The target is a Cupin 2 conserved barrel domain-containing protein from Alphaproteobacteria.

Target sequence: MELLEIYADADGETHFRRTEIEMELHDFAPPSQPINISKETASTSSLFLSAPPGWDEDFHPTPRKQLAVVLGGKATISVSDGDVIDVEPGNFLLLNDQDSKGHLTQVQGSENATFLLVGWVD

Starting minibinder sequence: MREELRRELREMLREVSERSGEEAREFIKRNAYRFVKFFSRLSKFLRKEDEELGNRIFIKGLYATRDAKNSDDPAAVEAFKEFLRDLLELLSQ

This is the structural model for those sequences.
């Protein structure tokens, strides 16, 4: 399973990278059959965010390392190196660009983009 | 504000146009952050009267920058310059 990540380099420039989430067969919910799961990641808090078009007008770093899951709408996400991706419901990414040039989220179309944010503890 | 934005656009176009091939691509790459922040400011200005236009111009600027810095095809740099020319024309009206 692939994890898209926004990270900051030593100069504070931000980039995308892709890593693999390792999955392992586990007896997670007996009496159901074993199922593939990832290692558990500790988390701090979670919140829901609903961003209208035009909400985000400038680059900003994540306030904390966090997983962002798109629940509704569509957006583009830009990093300071000029790369851009599109995101839609079911897409997710790890925001790991604290204290950097950051990233920018532009909501597409006229509908709000909605996200679940989950604090990520290594 | 309109005149300041036009002046910056002319400068950006001049800077890219005085370079060619890989030099132009590398210049856009080094300046991608500056260009995207400019498109953000331009979008904010345009949204005061036409919210959808402002948002569309911002997204087009993001894609034009990404494509120009990442493509070996010289057409990507030319498309970036043409986008800047279109914006200059827009701001002259």
């Amino acid at each position: 399973m692939e994890l898209l990540e926004i990270y900051a380099d030593a100069d504070g420039e931000t980039h995308f990278r892709r890593t693999e989430i390792e999955m392992e067969l586990h007896d997670f919910a007996p009496p159901s059959q074993p199922i593939n799961i990832s290692k558990e990641t500790a988390s701090t808090s979670s919140l829901f965010l609903s961003a209208p078009p035009g909400w985000d007008e400038d680059f900003h770093p994540t306030p904390r390392k966090q997983l962002a899951v798109v629940l509704g709408g569509k957006a583009t996400i830009s990093v300071s190196d000029g790369d851009v991706i599109d995101v839609e419901p079911g897409n997710f990414l790890l925001l790991n660009d604290q204290d950097s040039k950051g990233h920018l989220t532009q909501v597409q179309g006229s509908e709000n983009a909605t996200f679940l944010l989950v604090g990520w503890v290594d | 504000m309109r005149e300041e934005l036009r002046r910056e656009l002319r400068e950006m176009l001049r800077e890219v146009s005085e370079r060619s091939g890989e030099e132009a691509r590398e210049f856009i790459k080094r300046n991608a952050y500056r260009f995207v922040k400019f498109f953000s400011r331009l979008s904010k200005f345009l949204r005061k009267e036409d919210e959808e236009l402002g948002n569309r111009i911002f997204i087009k600027g993001l894609y034009a920058t990404r494509d120009a810095k990442n493509s070996d095809d010289p057409a990507a740099v030319e498309a970036f310059k043409e986008f800047l020319r279109d914006l200059l024309e827009l701001l002259s009206q």

All structures and binding outcomes described here were computed, and none was measured.

Trial 1 swapped V to Q at position 36, in the binder's second helix, where valine packed on target F59. The swap was predicted to strengthen binding, and this design became the incumbent, the best so far. Glutamine kept the F59 contact and added a hydrogen bond to the backbone of target V79. That bond probably outweighed the loss of binder K37's packing on F59 and binder K44's salt bridge to target E57.

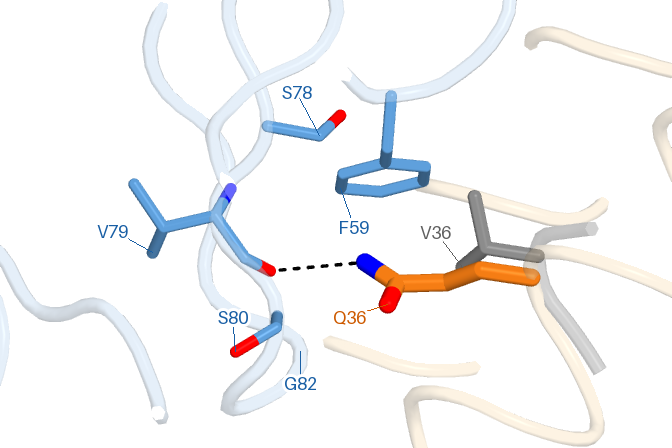
V to Q at position 36 near target F59 and V79, with the old side chain gray, the new one orange and target residues blue. Dashes in these pictures mark polar contacts in a single prediction; only those that persist from model to model count as bonds in the text.

Trial 2 combined R to E at position 30, S to N at position 40 and F to L at position 58. In the incumbent, neither R30 nor S40 had a steady contact, while F58, in the third helix, lay against target L104 and Q106. The modelled interaction got stronger, and all three swaps were carried forward. Binder N40 hydrogen-bonded to the backbone of target E57, L58 packed on target Q106, and E30 made no lasting contact. The new bond may have helped, but no swap was tested alone.

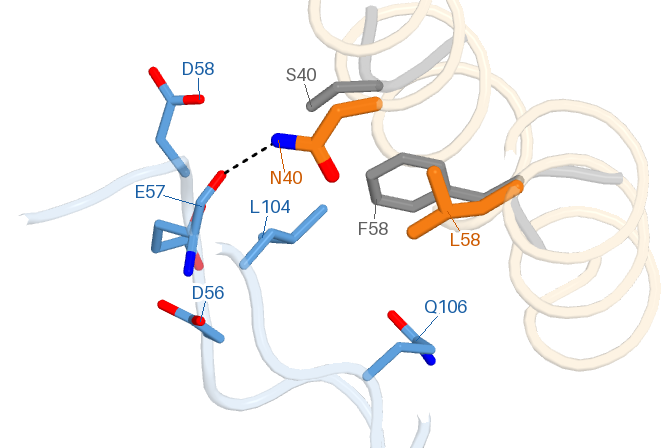
S to N at position 40 and F to L at position 58, with target E57, L104 and Q106.

Trial 3 swapped A to G at position 32, where alanine only grazed target S80, D81 and G82. The variant underperformed badly in silico. Glycine still brushed S80, and so small a change in contacts hardly explained the drop. Its flexibility may have loosened the second helix.

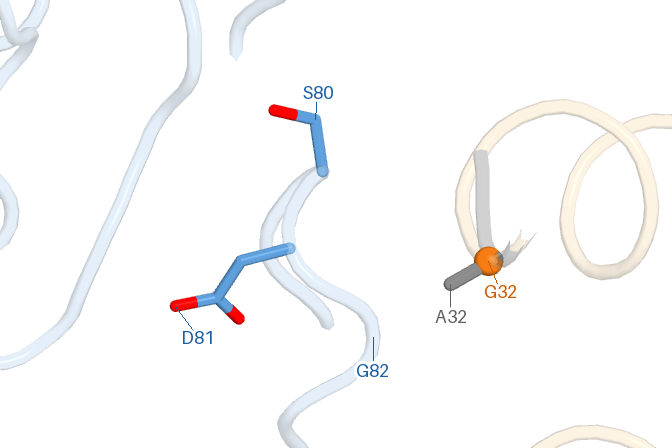
A to G at position 32, beside target S80, D81 and G82.

Trial 4 swapped N to D at position 55, a third-helix residue in faint contact with target Q106. This was predicted to be beneficial and gave a new incumbent. Aspartate formed a hydrogen bond to Q106, plausibly because a carboxylate is a stronger acceptor than asparagine's amide.

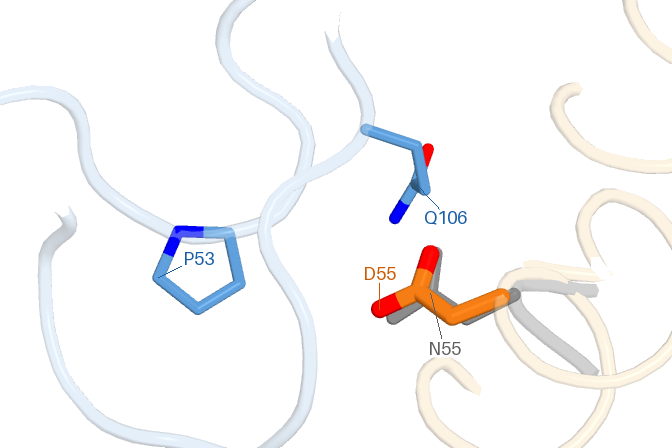
N to D at position 55, with target P53 and Q106.

In trial 5, the swap was L to I at position 62, where leucine rested on target S78. The modelled interaction got weaker. Isoleucine touched both S78 and target V84, and binder I59 reached target T76, but the hydrogen bonds from binder D55 to target Q106 and from binder R66 to the V84 backbone disappeared. Branching close to the backbone may have shifted the helix, trading those bonds for extra packing.

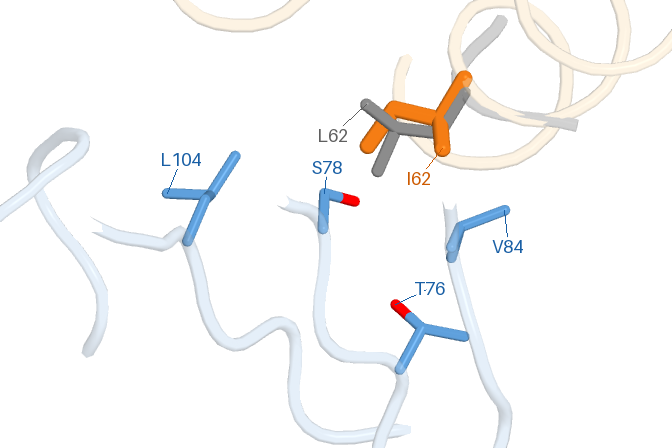
L to I at position 62, among target T76, S78, V84 and L104.

Trial 6 swapped K to I at position 44. In the incumbent, this lysine packed on target E57 and hydrogen-bonded to the backbone of target D56. The swap was predicted to weaken binding. Isoleucine kept the packing but could not form the bond, and binder L58 lost a contact it had by then made with target L104. This acidic loop seemed to favor a long side chain with a positive tip.

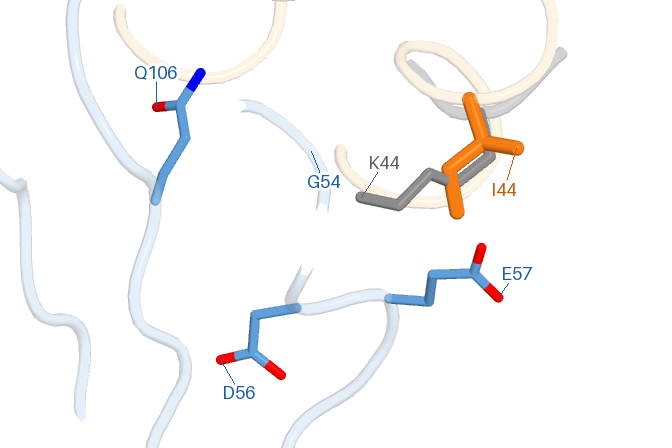
K to I at position 44, near target D56 and E57.

Trial 7 swapped E to A at position 18, a first-helix residue with no steady target contact. The change was predicted to be neutral, and the incumbent stayed. Alanine also lay away from the interface and suits helices, which probably explained the tolerance.

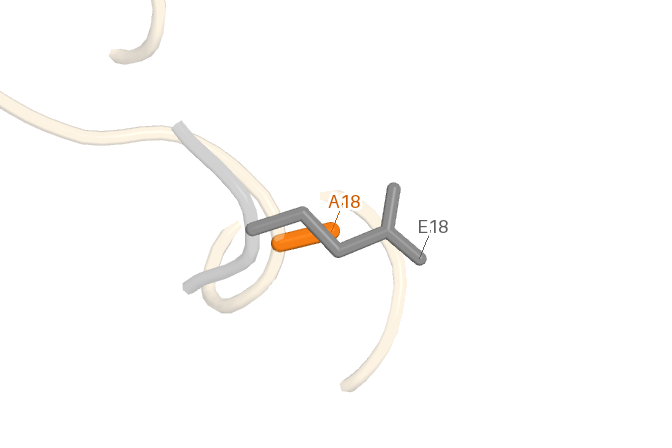
E to A at position 18, with no target residue close enough to draw.

Trial 8 swapped L to A at position 58, where leucine packed against target L104 and Q106. It underperformed the incumbent in silico. Alanine scarcely reached Q106, and new contacts from binder Q36 to target G82 and binder K44 to the target G54 backbone did not compensate. A methyl group was probably too small to cover this patch.

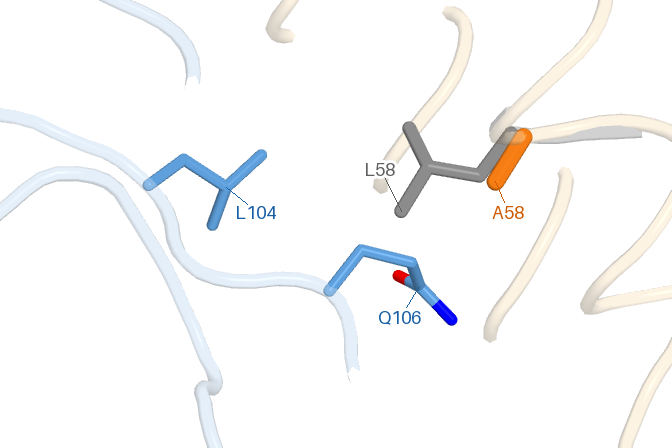
L to A at position 58, opposite target L104 and Q106.

Trial 9 swapped K to H at position 69, in the third helix. Lysine lay along target D81, G82 and D83, hydrogen-bonding to the D81 backbone and forming a salt bridge with D83. The swap was predicted to be deleterious. Histidine retained only the G82 contact, and binder N70 lost its hydrogen bond to D83. Shorter and mostly uncharged, histidine was likely a poor partner for this acidic stretch.

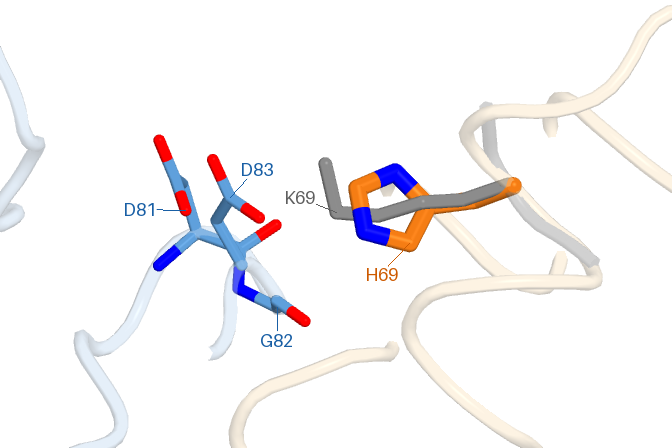
K to H at position 69, with target D81, G82 and D83.

Trial 10 combined K to S at position 37, K to L at position 44 and R to D at position 66. Binder K37 had formed a salt bridge with target D58, K44 had engaged target D56 and E57, and R66 had packed on target V84 and bonded to its backbone. Binding was predicted to weaken greatly, and no reliable bound arrangement emerged. Removing three positive charges and adding a negative one probably clashed with the acidic surface, though each swap's share was unknown.

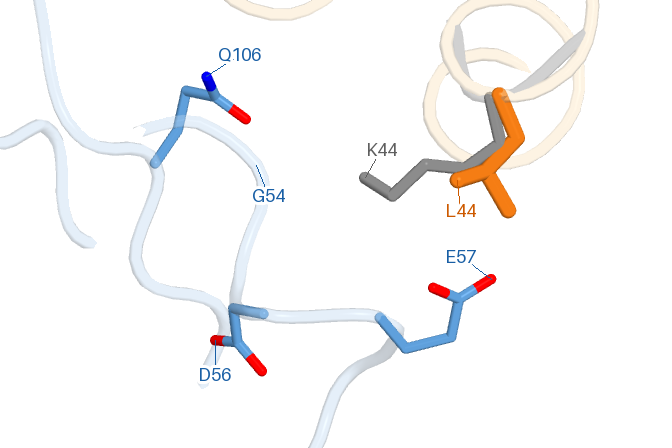
K to L at position 44, laid onto the incumbent's pose near target D56 and E57.

Trial 11 joined Q to A at position 36, R to I at position 47 and R to Y at position 66. Binder Q36 had contacted target F59 and V79, R47 had skimmed target P53 and G54, and R66 had held target V84. The modelled interaction got much weaker. Binder A36 still touched F59, Y66 packed on target D83 and V84, and I47 had no steady partner. Losing the hydrogen bonds to the V79 and V84 backbones was a plausible cause, despite a new backbone bond between binder Y33 and target S80.

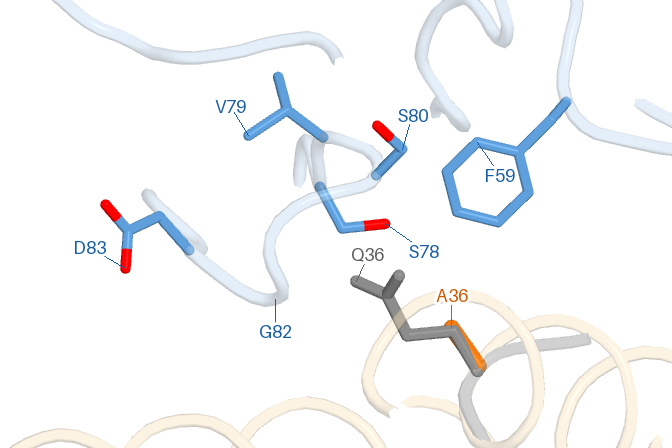
Q to A at position 36, near target F59, V79 and S80.

Trial 12 swapped Y to E at position 33, where the second-helix tyrosine packed on target F59, S80 and K101. This was predicted to be highly deleterious, and the binder could not be placed with confidence. Glutamate probably could not replace the broad aromatic surface, even with the positive K101 nearby.

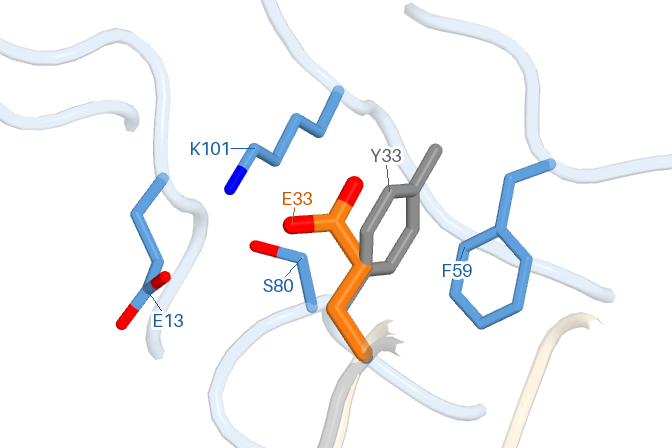
Y to E at position 33, laid onto the incumbent's pose near target F59, S80 and K101.

Trial 13 combined Y to T at position 33, N to K at position 40 and D to R at position 55. Binder Y33 had covered target F59, S80 and K101, N40 had bonded to the target E57 backbone and touched target L104, and D55 had bonded to target Q106. The variant fell far behind in silico, with no trustworthy pose. Losing the ring might have been enough, given trial 12, but the other swaps could also have contributed.

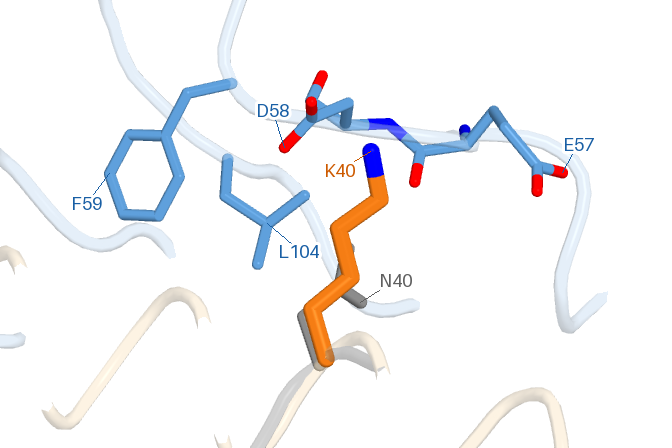
N to K at position 40, laid onto the incumbent's pose near target E57, D58 and L104.

Trial 14 swapped K to Y at position 37, the salt-bridge partner of target D58. Predicted binding weakened. Tyrosine made only glancing contact with D58, suggesting that charge mattered more than bulk here.

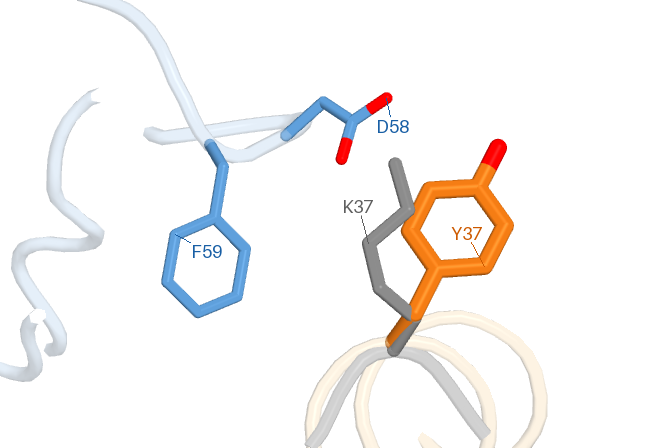
K to Y at position 37, beside target D58 and F59.

Trial 15 swapped N to S at position 70, where asparagine hydrogen-bonded to target D83. The modelled interaction stayed about the same, and the swap was not kept. Serine had no steady contact, and binder K69 lost its hydrogen bond to target D81 and its hold on D83, while binder R66 gained packing on D83. The contacts did not explain why these losses cost so little.

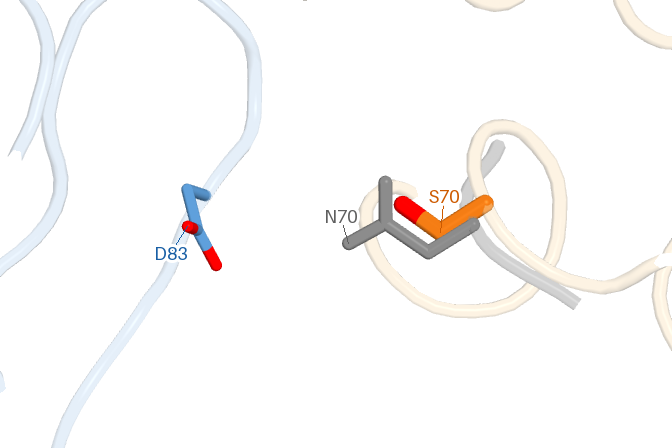
N to S at position 70, next to target D83.

Trial 16 combined Q to I at position 36, R to A at position 41 and R to K at position 47. Binder Q36 had engaged target F59 and V79, R41 had no steady partner, and R47 had lightly touched target P53 and G54. Together they were predicted to weaken binding. Isoleucine kept F59 but lost the V79 bond, and the other new residues made no lasting contact. Binder Y33 gained a backbone bond to target S80, while K44 lost target D56 and L58 lost target L104. The missing V79 bond was a likely contributor, though not isolated.

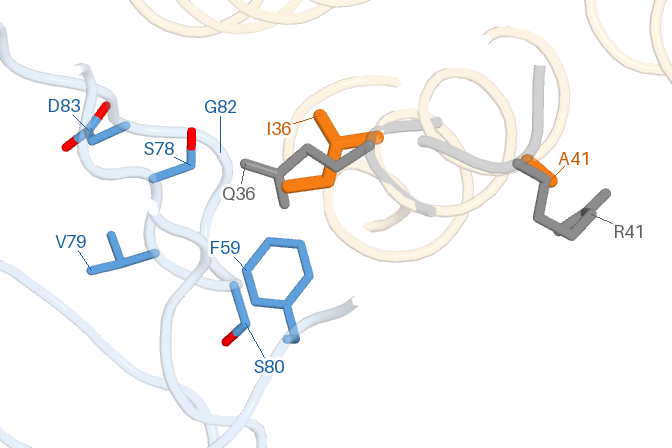
Q to I at position 36 and R to A at position 41, with target F59, V79 and S80.

Trial 17 swapped R to L at position 66, where arginine packed on target V84 and hydrogen-bonded to its backbone. The modelled interaction weakened sharply, leaving no dependable pose. Like the aspartate and tyrosine tried in combinations, leucine lacked arginine's long, positive, hydrogen-donating side chain, which this strand beside target D83 appeared to need.

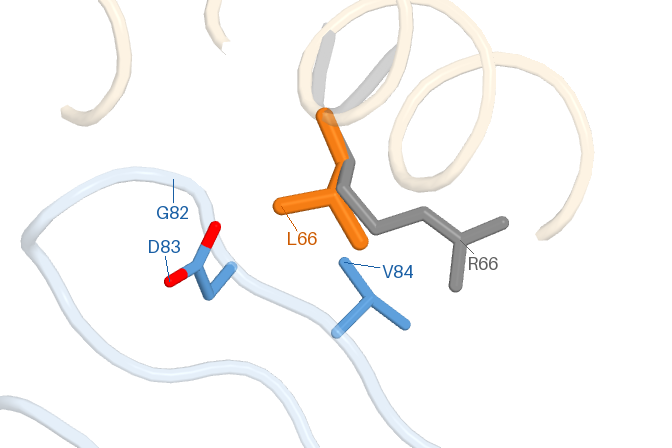
R to L at position 66, laid onto the incumbent's pose near target D83 and V84.

Trial 18 swapped Q to E at position 36, where glutamine packed on target F59 and bonded to the backbone of target V79. The swap was predicted to be severely deleterious, and no convincing complex was found. Glutamate has nearly the same shape, but it cannot donate a hydrogen bond to a backbone carbonyl, and its charge was probably unwelcome near target D81 and D83.

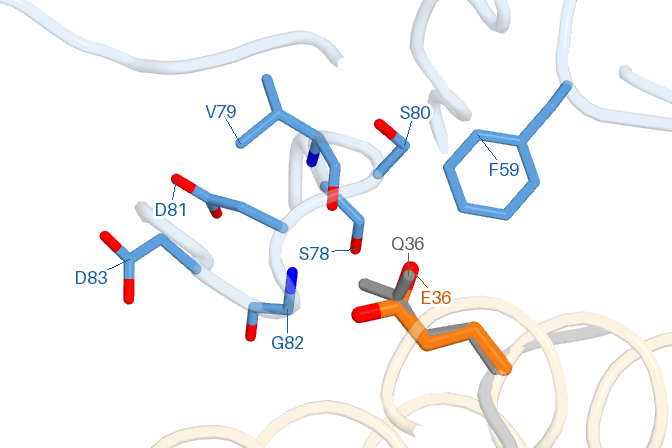
Q to E at position 36, laid onto the incumbent's pose near target F59, V79, D81 and D83.

The best design overall was the incumbent from trial 4, carrying E30, Q36, N40, D55 and L58. It far outperformed the starting design in silico, and its interface was predicted with confidence.

Final sequence: MREELRRELREMLREVSERSGEEAREFIKENAYRFQKFFNRLSKFLRKEDEELGDRILIKGLYATRDAKNSDDPAAVEAFKEFLRDLLELLSQ

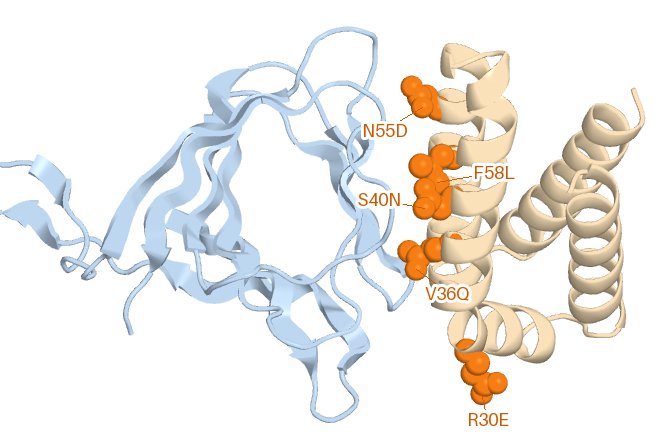
The final complex, with the target pale blue, the binder pale orange and the side chains that differ from the start as orange spheres.

The predictions favored a binder that met this acidic surface with well-placed hydrogen-bond donors and positive charges. On the binder's second helix, that meant Q36 for the target V79 backbone, K37 for target D58 and K44 for target D56 and E57, alongside aromatic Y33 over target F59. Binder N40 bonded to the target E57 backbone, though its own contribution was never isolated.

On the binder's third helix, the predictions favored R66 for target V84, K69 for target D81 to D83, an acceptor such as D55 for target Q106, and leucines at positions 58 and 62 against target L104, Q106 and S78. Binder I59 and Y63 also lay in the interface but went untested, while positions 18 and 70 tolerated the swaps tried. The predictions argued against glutamate at binder positions 33 and 36, glycine at 32, alanine at 58, isoleucine at 62, and exchanging the interface lysines or R66 for uncharged side chains.